# Editing a nanobody against a DUF493 domain-containing protein

The target was a DUF493 domain-containing protein from Cytophagia.

Target sequence: MNKTFDKEAFKEKLEAQMTFPALYMFKFIVPTGQEHEVAALLPNNSIETKSSSKGKYVSVTIQAMMGSSGMVLDVYERASKIEGVISL

Starting nanobody, numbered sequentially along the chain: EVQLLESGGGEVQPGGSLRLSCAASGFTVFQSIMSWYRQAPGKQREWVSEIRGNAPGEYAESVKGRFTISRDNAKNTLYLQMSSLRAEDTAVYYCAKFDLETFDDDDHHWGQGTLVTVKP

Predicted starting complex, target first:
């Protein structure tokens, strides 16, 4: 996400797709060995990981109950500060 | 449609410099894992450098300190600044985007390449 990201437009789009509270699926791509950095965004939730074919990257999927679209946005904003993380 | 177009290759003397460009369309460079690879005649393609998100660039040991990867997000363009070039740097250089859908380390979207020749 770039610095000019429109938070209100993101929230409106998300609220058009789902009703909160809802189980939300976050997916992040990190270099192997950095899974813990994104897992820490959503502690006490189940995570699933999948390594790329030669193990250079890991896809980290975290399903978490989100009480609002704002909470989803907060997760993405915190993720954007982690060096080298791609949020899907 | 993902498209990658490299430019900036050419002939240069040892110790010289070149800047390669890769104009991208169909996706956002900043939100992708972007790499430069090279292939010398008769050799296998090798990884040169990578940049992703807000992380600093990463480099193969053979080019550290001489090459700098960067991008211009407004122009959606990836760069490779090459300095202190040597004969062993002679190769076709490829811009590559990691294919997140296949999640296969060997599966990238590739440009057509740009030739760099370092001659005495």
């Amino acid at each position: 996400m770039n610095k000019t990201f429109d938070k209100e437009a993101f929230k409106e789009k998300l609220e058009a797709q789902m009703t909160f509270p809802a189980l939300y699926m976050f997916k992040f791509i990190v270099p192997t060995g950095q899974e813990h950095e994104v897992a820490a965004l959503l502690p006490n939730n189940s995570i699933e990981t999948k390594s790329s074919s030669k193990g250079k990257y890991v896809s980290v999927t975290i399903q978490a109950m989100m009480g609002s679209s704002g909470m989803v946005l907060d997760v993405y904003e915190r993720a954007s500060k982690i060096e080298g993380v791609i949020s899907l | 449609e993902v498209q990658l177009l490299e430019s900036g290759g050419g002939e240069v003397q040892p110790g010289g410099s070149l800047r390669l460009s890769c104009a991208a369309s169909g996706f956002t460079v900043f939100q992708s894992i972007m790499s430069w690879y090279r292939q010398a005649p008769g050799k296998q393609r090798e990884w040169v450098s990578e940049i992703r998100g807000n992380a600093p660039g990463e480099y193969a040991e053979s080019v550290k300190g001489r090459f700098t990867i960067s991008r211009d997000n407004a122009k959606n363009t990836l760069y490779l600044q090459m300095s202190s070039l040597r004969a062993e740097d002679t190769a076709v250089y490829y811009c590559a985007k990691f294919d997140l859908e296949t999640f296969d380390d060997d599966d990238h979207h590739w440009g057509q390449g740009t030739l760099v020749t370092v001659k005495p």

All structures and binding changes described here were computed, and none was measured in the lab.

## Mutant 1: D to L at position 105

The edit was D to L at position 105, and the result was a looser predicted binder than its parent, the starting design. In CDR3, D105 had hydrogen-bonded to target S52 and to the backbone of target K54 and G55. The mutant could not be placed reliably, probably because a leucine side chain offers no hydrogen bonds to that polar loop. The edit was dropped.

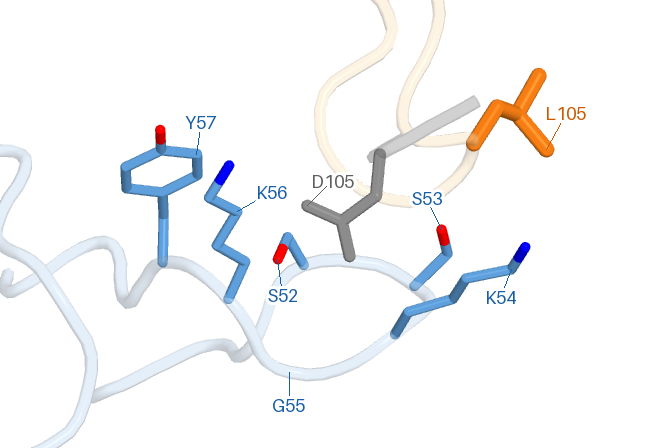
D to L at position 105, overlaid on the parent's pose near target S52 to Y57, with the old side chain gray, the new one orange and target residues blue. The close-ups each come from a single predicted structure, whose polar contacts are dashed; some don't hold up in repeat predictions, and the text doesn't count them.

## Mutant 2: I to Y at position 33, R to D at 52, N to K at 54

These edits were predicted to leave the nanobody far less able to bind, and were discarded. In the parent, I33 of CDR1 lay against target Y57, while R52 and N54 of CDR2 hydrogen-bonded to the backbone of target G84. With no dependable model of the mutant complex, the added bulk could not be separated from the altered charges.

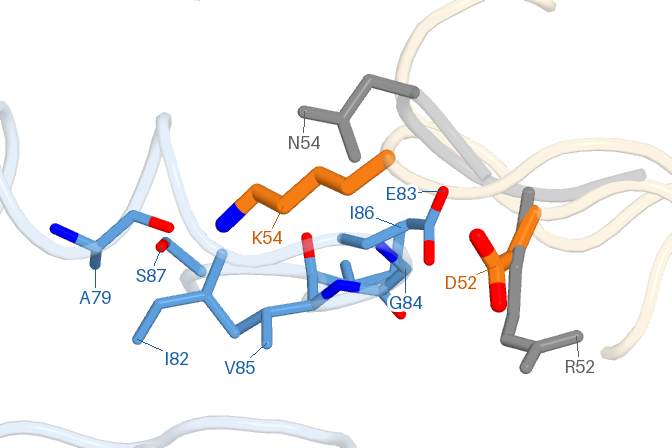
N to K at position 54 and R to D at 52, overlaid on the parent's pose near target E83, G84 and I86.

## Mutant 3: N to F at position 54

Consider N to F at position 54: relative to the parent, predicted affinity was lowered. The asparagine had bonded to the backbone of target G84, which a phenyl ring cannot do. The mutant's placement was uncertain, but the ring may also have been too large for the site. N54 stayed.

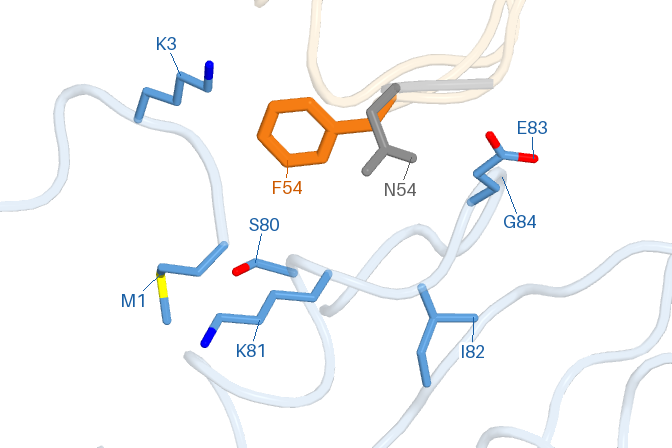
N to F at position 54, with target M1, K3 and S80 to G84.

## Mutant 4: N to V at position 54

N to V at position 54 had essentially no effect on predicted binding, and the parent was retained. Valine gave up the hydrogen bond to target G84 and only grazed target S80, I82 and E83. That bond therefore seemed dispensable, leaving size as the likelier problem with phenylalanine.

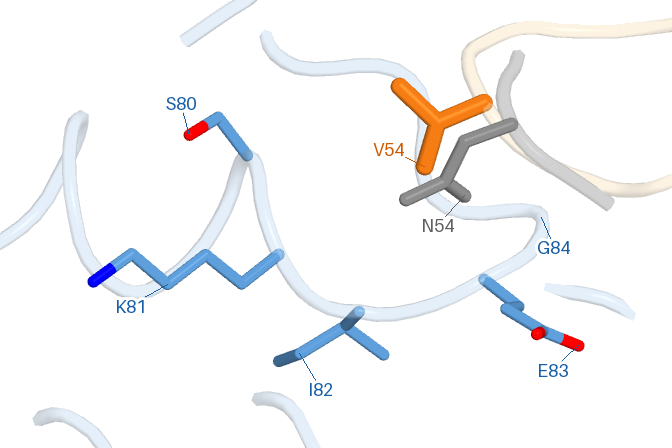
N to V at position 54, beside target S80 to G84.

## Mutant 5: D to E at position 105

Next to the parent, the mutant with D to E at position 105 was predicted to bind better. Glutamate kept the aspartate's contacts, added hydrogen bonds to target S53 and the backbone of S53 and K56, and rested against K56. The extra methylene apparently let the same charge reach more of the loop, whose hydroxyls and backbone amides suit a carboxylate. This mutant became the parent.

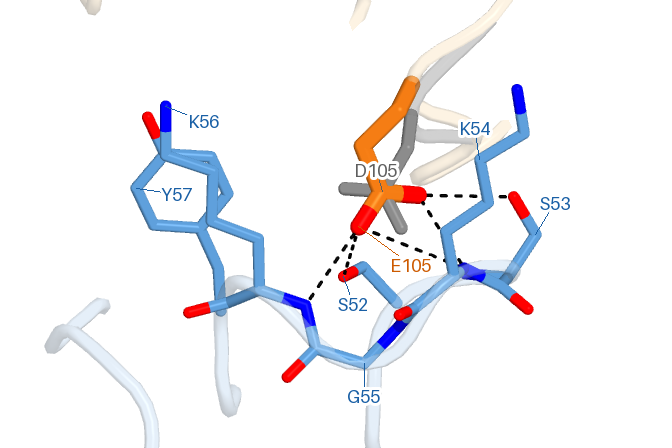
D to E at position 105, beside target S52 to Y57.

## Mutant 6: E to Y at position 50, N to F at 54, P to Y at 56

Here three aromatic edits were evaluated together, giving a far looser predicted binder that was not kept. Binder E50 had formed a salt bridge with target K56 and a hydrogen bond to Y57, while binder N54 and P56 leaned on target E83. No reliable complex emerged. Phenylalanine at 54 had already been unfavorable alone, and removing the acid plausibly added to the cost.

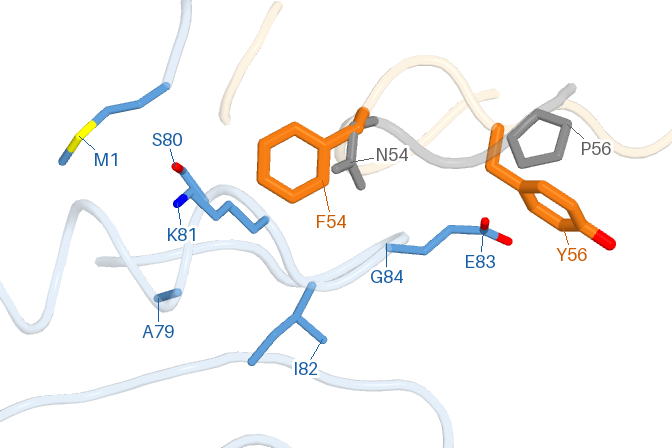
N to F at position 54 and P to Y at 56, overlaid on the parent's pose near target A79 to G84.

## Mutant 7: N to H at position 54, E to Q at 105

This pair was expected to leave the nanobody much less able to bind, so the parent stood. N54 had bonded to the backbone of target S80 and G84, and E105 to the target loop from S52 to K56. Glutamine keeps glutamate's length without its charge, which hinted that charge mattered. However, the mutant's position was unresolved, and histidine could also have been responsible.

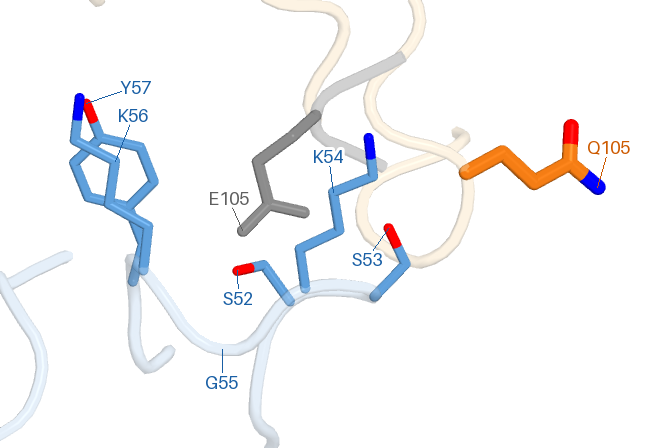
E to Q at position 105, overlaid on the parent's pose near target S52 to Y57.

## Mutant 8: F to M at position 103

With F to M at position 103, computed affinity was neither appreciably raised nor lowered. Methionine covered much the same patch, including target I29, Y57, V58 and S59, and kept the main-chain hydrogen bond with target S53. Binder D104 and E105 lost some contact with that serine. An aromatic ring seemed unnecessary here, but the edit was not adopted.

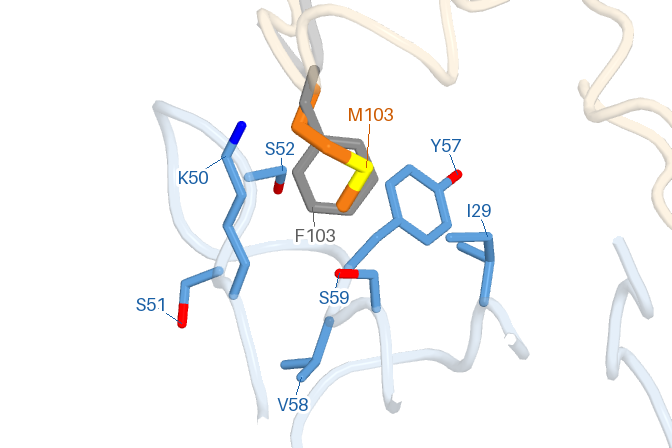
F to M at position 103, with target I29, K50, S52, Y57 and S59.

## Mutant 9: A to H at position 55, D to Y at 104, D to Q at 106

These edits greatly weakened predicted binding and were dropped. A55 had only brushed target E83 and G84, whereas D104 had hydrogen-bonded to target S53 and D106 had paired with target K54. Removing acids beside a lysine-rich loop was a plausible cause, though without a trustworthy complex, crowding by the histidine remained possible too.

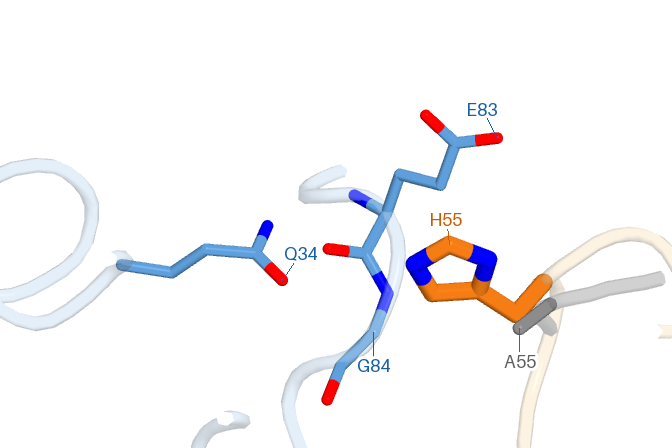
A to H at position 55, with target Q34, E83 and G84.

## Mutant 10: S to L at position 32, I to F at 33, E to T at 105

Next to the parent, this mutant was predicted to bind far worse, and it was set aside. S32 had made glancing contact with target I86, and I33 had sat against target Y57. Threonine is short and neutral, so it probably could not reproduce the hydrogen bonds of E105. The binding geometry was uncertain, and the larger CDR1 residues may have contributed.

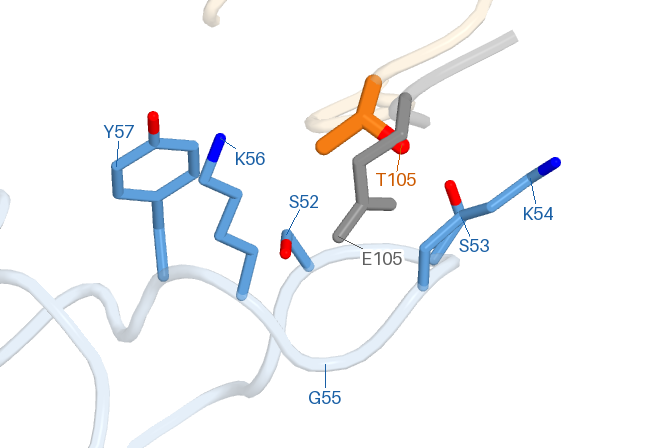
E to T at position 105, beside target S52 to Y57.

## Mutant 11: I to V at position 33, P to L at 56

The edits were I to V at position 33 and P to L at 56, and the result was a far looser predicted binder with no well-defined placement. Valine may have reduced contact with target Y57, while replacing the proline beside target E83 may have loosened CDR2. The parent's contacts did not readily explain so large a loss. Neither edit was kept.

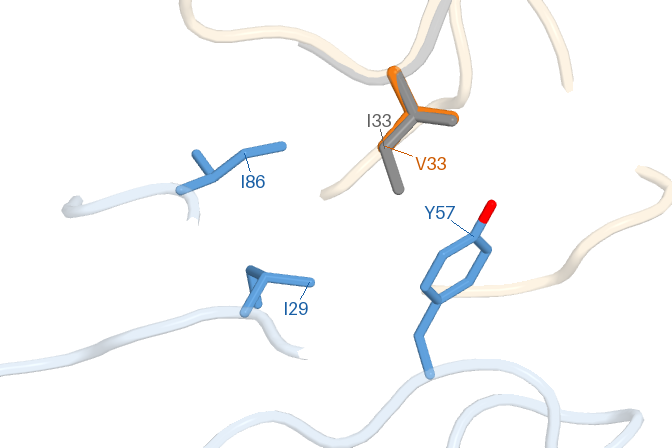
I to V at position 33, with target I29, Y57 and I86.

## Mutant 12: E to R at position 50, F to L at 103

This combination was predicted to leave the nanobody far less able to bind, and was rejected. Arginine put a positive charge where E50 had paired with target K56, while leucine shrank the side chain covering target I29 and Y57. Since position 103 had tolerated methionine, charge reversal was the likelier cause, although no reliable complex was available to show it.

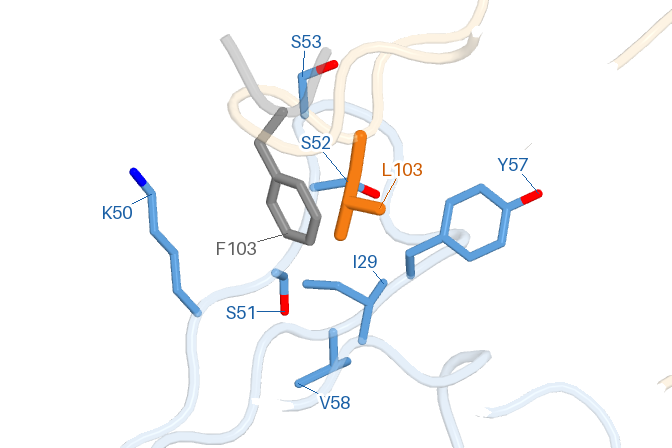
F to L at position 103, overlaid on the parent's pose near target I29, S52, S53 and Y57.

## Mutant 13: Q to N at position 31, R to I at 52

Consider Q to N at position 31 with R to I at 52: predicted affinity was raised relative to the parent. Q31 had only skimmed the target, whereas N31 hydrogen-bonded to the backbone of target S87. R52 had made marginal contact with target P31, Y57, G84 and I86, and isoleucine settled against all of them, as suits a largely nonpolar patch. Binder I33 also gained contact with target I86, while binder P56 eased away from target E83. Either edit could have driven the gain, and both were carried forward.

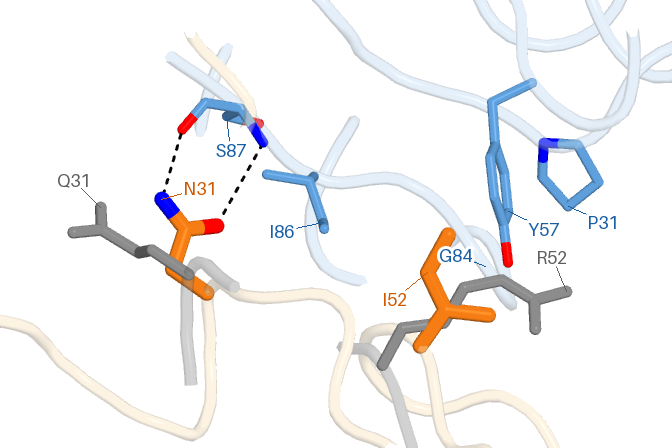
R to I at position 52 and Q to N at 31, with target P31, Y57, G84, I86 and S87.

## Mutant 14: I to Y at position 33, E to M at 50

These edits sharply weakened predicted binding and were discarded. I33 had nestled against target Y57 and I86, where tyrosine may have been too large. Methionine could replace neither the salt bridge from E50 to target K56 nor, probably, its hydrogen bond to Y57. Both explanations stayed tentative because the mutant could not be positioned with confidence.

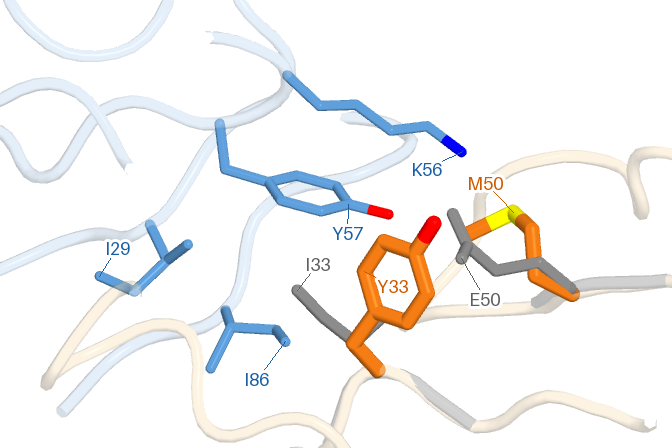
I to Y at position 33 and E to M at 50, overlaid on the parent's pose near target K56, Y57 and I86.

## Mutant 15: E to Q at position 58, L to W at 100, F to S at 103

Compared with the parent, this mutant was predicted to bind far worse, and it went no further. E58 had formed another salt bridge with target K56, and L100 and F103 had both contacted target I29. No convincing complex was obtained. The lost charge, the bulk of tryptophan or the lost hydrophobic cover at 103 could each have mattered.

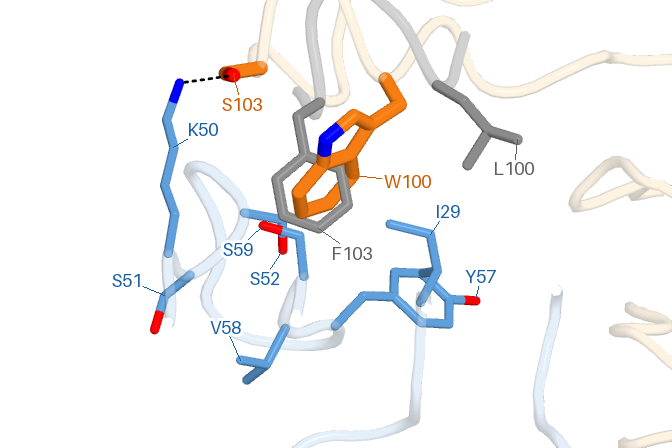
F to S at position 103 and L to W at 100, with target I29, S52, Y57 and S59.

## Mutant 16: A to H at position 55, D to H at 104, E to Q at 105

Evaluated together, these edits gave a far looser predicted binder, and the parent stayed. A55 had rested on target E83, D104 had bonded to target S53, and E105 had engaged the surrounding loop. The mutant's placement was unreliable, but the result echoed earlier losses of CDR3 acids, again without excluding the histidine at 55.

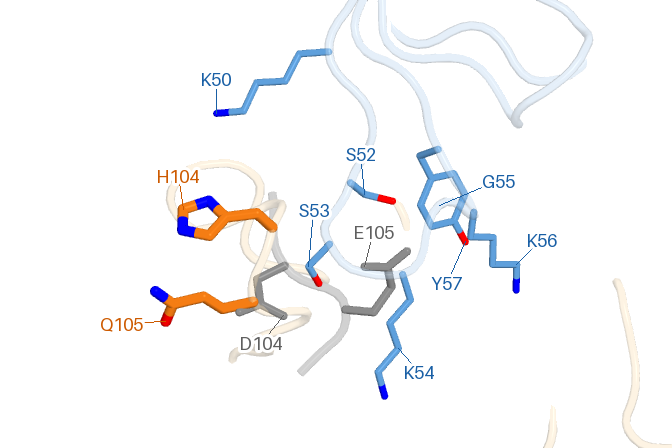
E to Q at position 105 and D to H at 104, overlaid on the parent's pose near target S52 to Y57.

## Mutant 17: P to R at position 56, F to M at 98, F to L at 103

These edits were predicted to leave the nanobody better able to bind. R56, like the proline, hardly reached target E83, and M98 took over the contact with target Y57. L103 kept target I29, S52 and S59 and the main-chain bond with S53, but gave up S51, Y57 and V58.

Elsewhere, binder N31 and L100 gained contact with target I86, and binder I52 with target V30, while D104 and E105 lost some contact with target S53. Slimmer side chains may have let the nanobody settle toward the hydrophobic patch, though no single edit could be credited. The result also pointed to R50 as the problem in mutant 12. All three edits were carried forward.

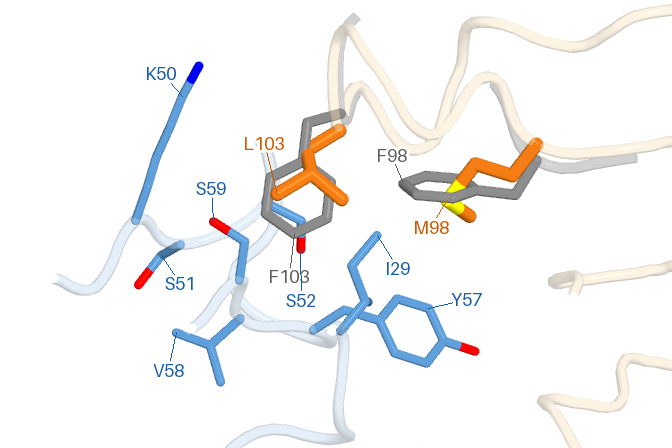
F to L at position 103 and F to M at 98, with target I29, S52, Y57 and S59.

## Mutant 18: A to L at position 55

With A to L at position 55, predicted affinity was lowered relative to the parent. Alanine had lightly touched target E83 and G84, and leucine made fuller contact with both, so the contacts alone did not explain the loss. Pressing a greasy side chain against a charged residue may have cost more than it returned. A55 was retained.

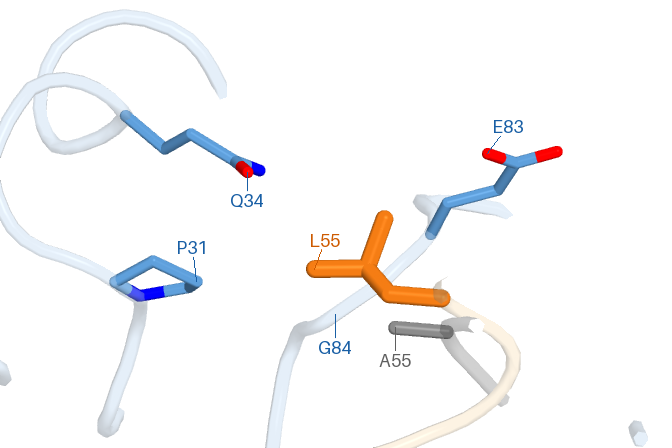
A to L at position 55, with target P31, Q34, E83 and G84.

## The final design

The best design was mutant 17, which differed from the start by N31, I52, R56, M98, L103 and E105. It was predicted to bind far better than the starting nanobody, although confidence in its modelled interface was only moderate.

Final sequence: EVQLLESGGGEVQPGGSLRLSCAASGFTVFNSIMSWYRQAPGKQREWVSEIIGNARGEYAESVKGRFTISRDNAKNTLYLQMSSLRAEDTAVYYCAKMDLETLDEDDHHWGQGTLVTVKP

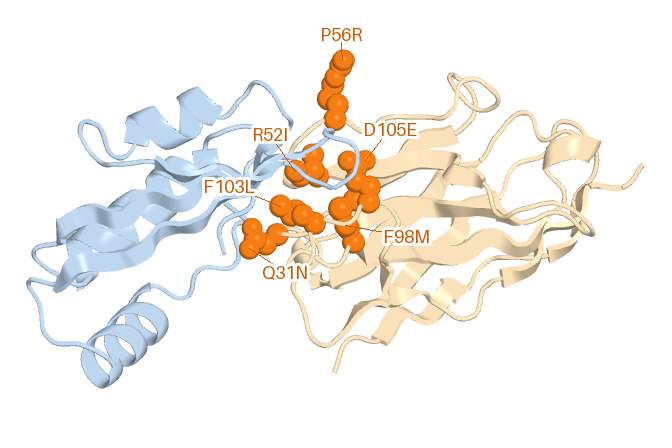
The final complex, with the target pale blue, the binder pale orange and the side chains that differ from the start as orange spheres.

## What this target wants from a binder

The predictions favored acids facing the target loop from S52 to K56. The clearest case was binder position 105, where single edits showed glutamate outperforming aspartate and leucine falling behind it. Binder E50 and E58 paired with target K56, D106 with target K54, and D104 bonded to target S53, although these four were only ever changed alongside other edits.

Against target I29, V30, P31, Y57 and I86, the predictions favored medium-sized hydrophobic side chains: binder I33, I52, M98, L100 and L103. Position 103 accepted phenylalanine, methionine or leucine, each preserving the main-chain bond with target S53. Along target E83 to S87, compact residues were preferred, with asparagine at binder position 31, asparagine or valine at 54, and alanine at 55.

The predictions argued against bulky side chains at 54 and 55, and against neutralizing or reversing the interface acids. Replacing I33 also looked risky, though that evidence came only from combined edits.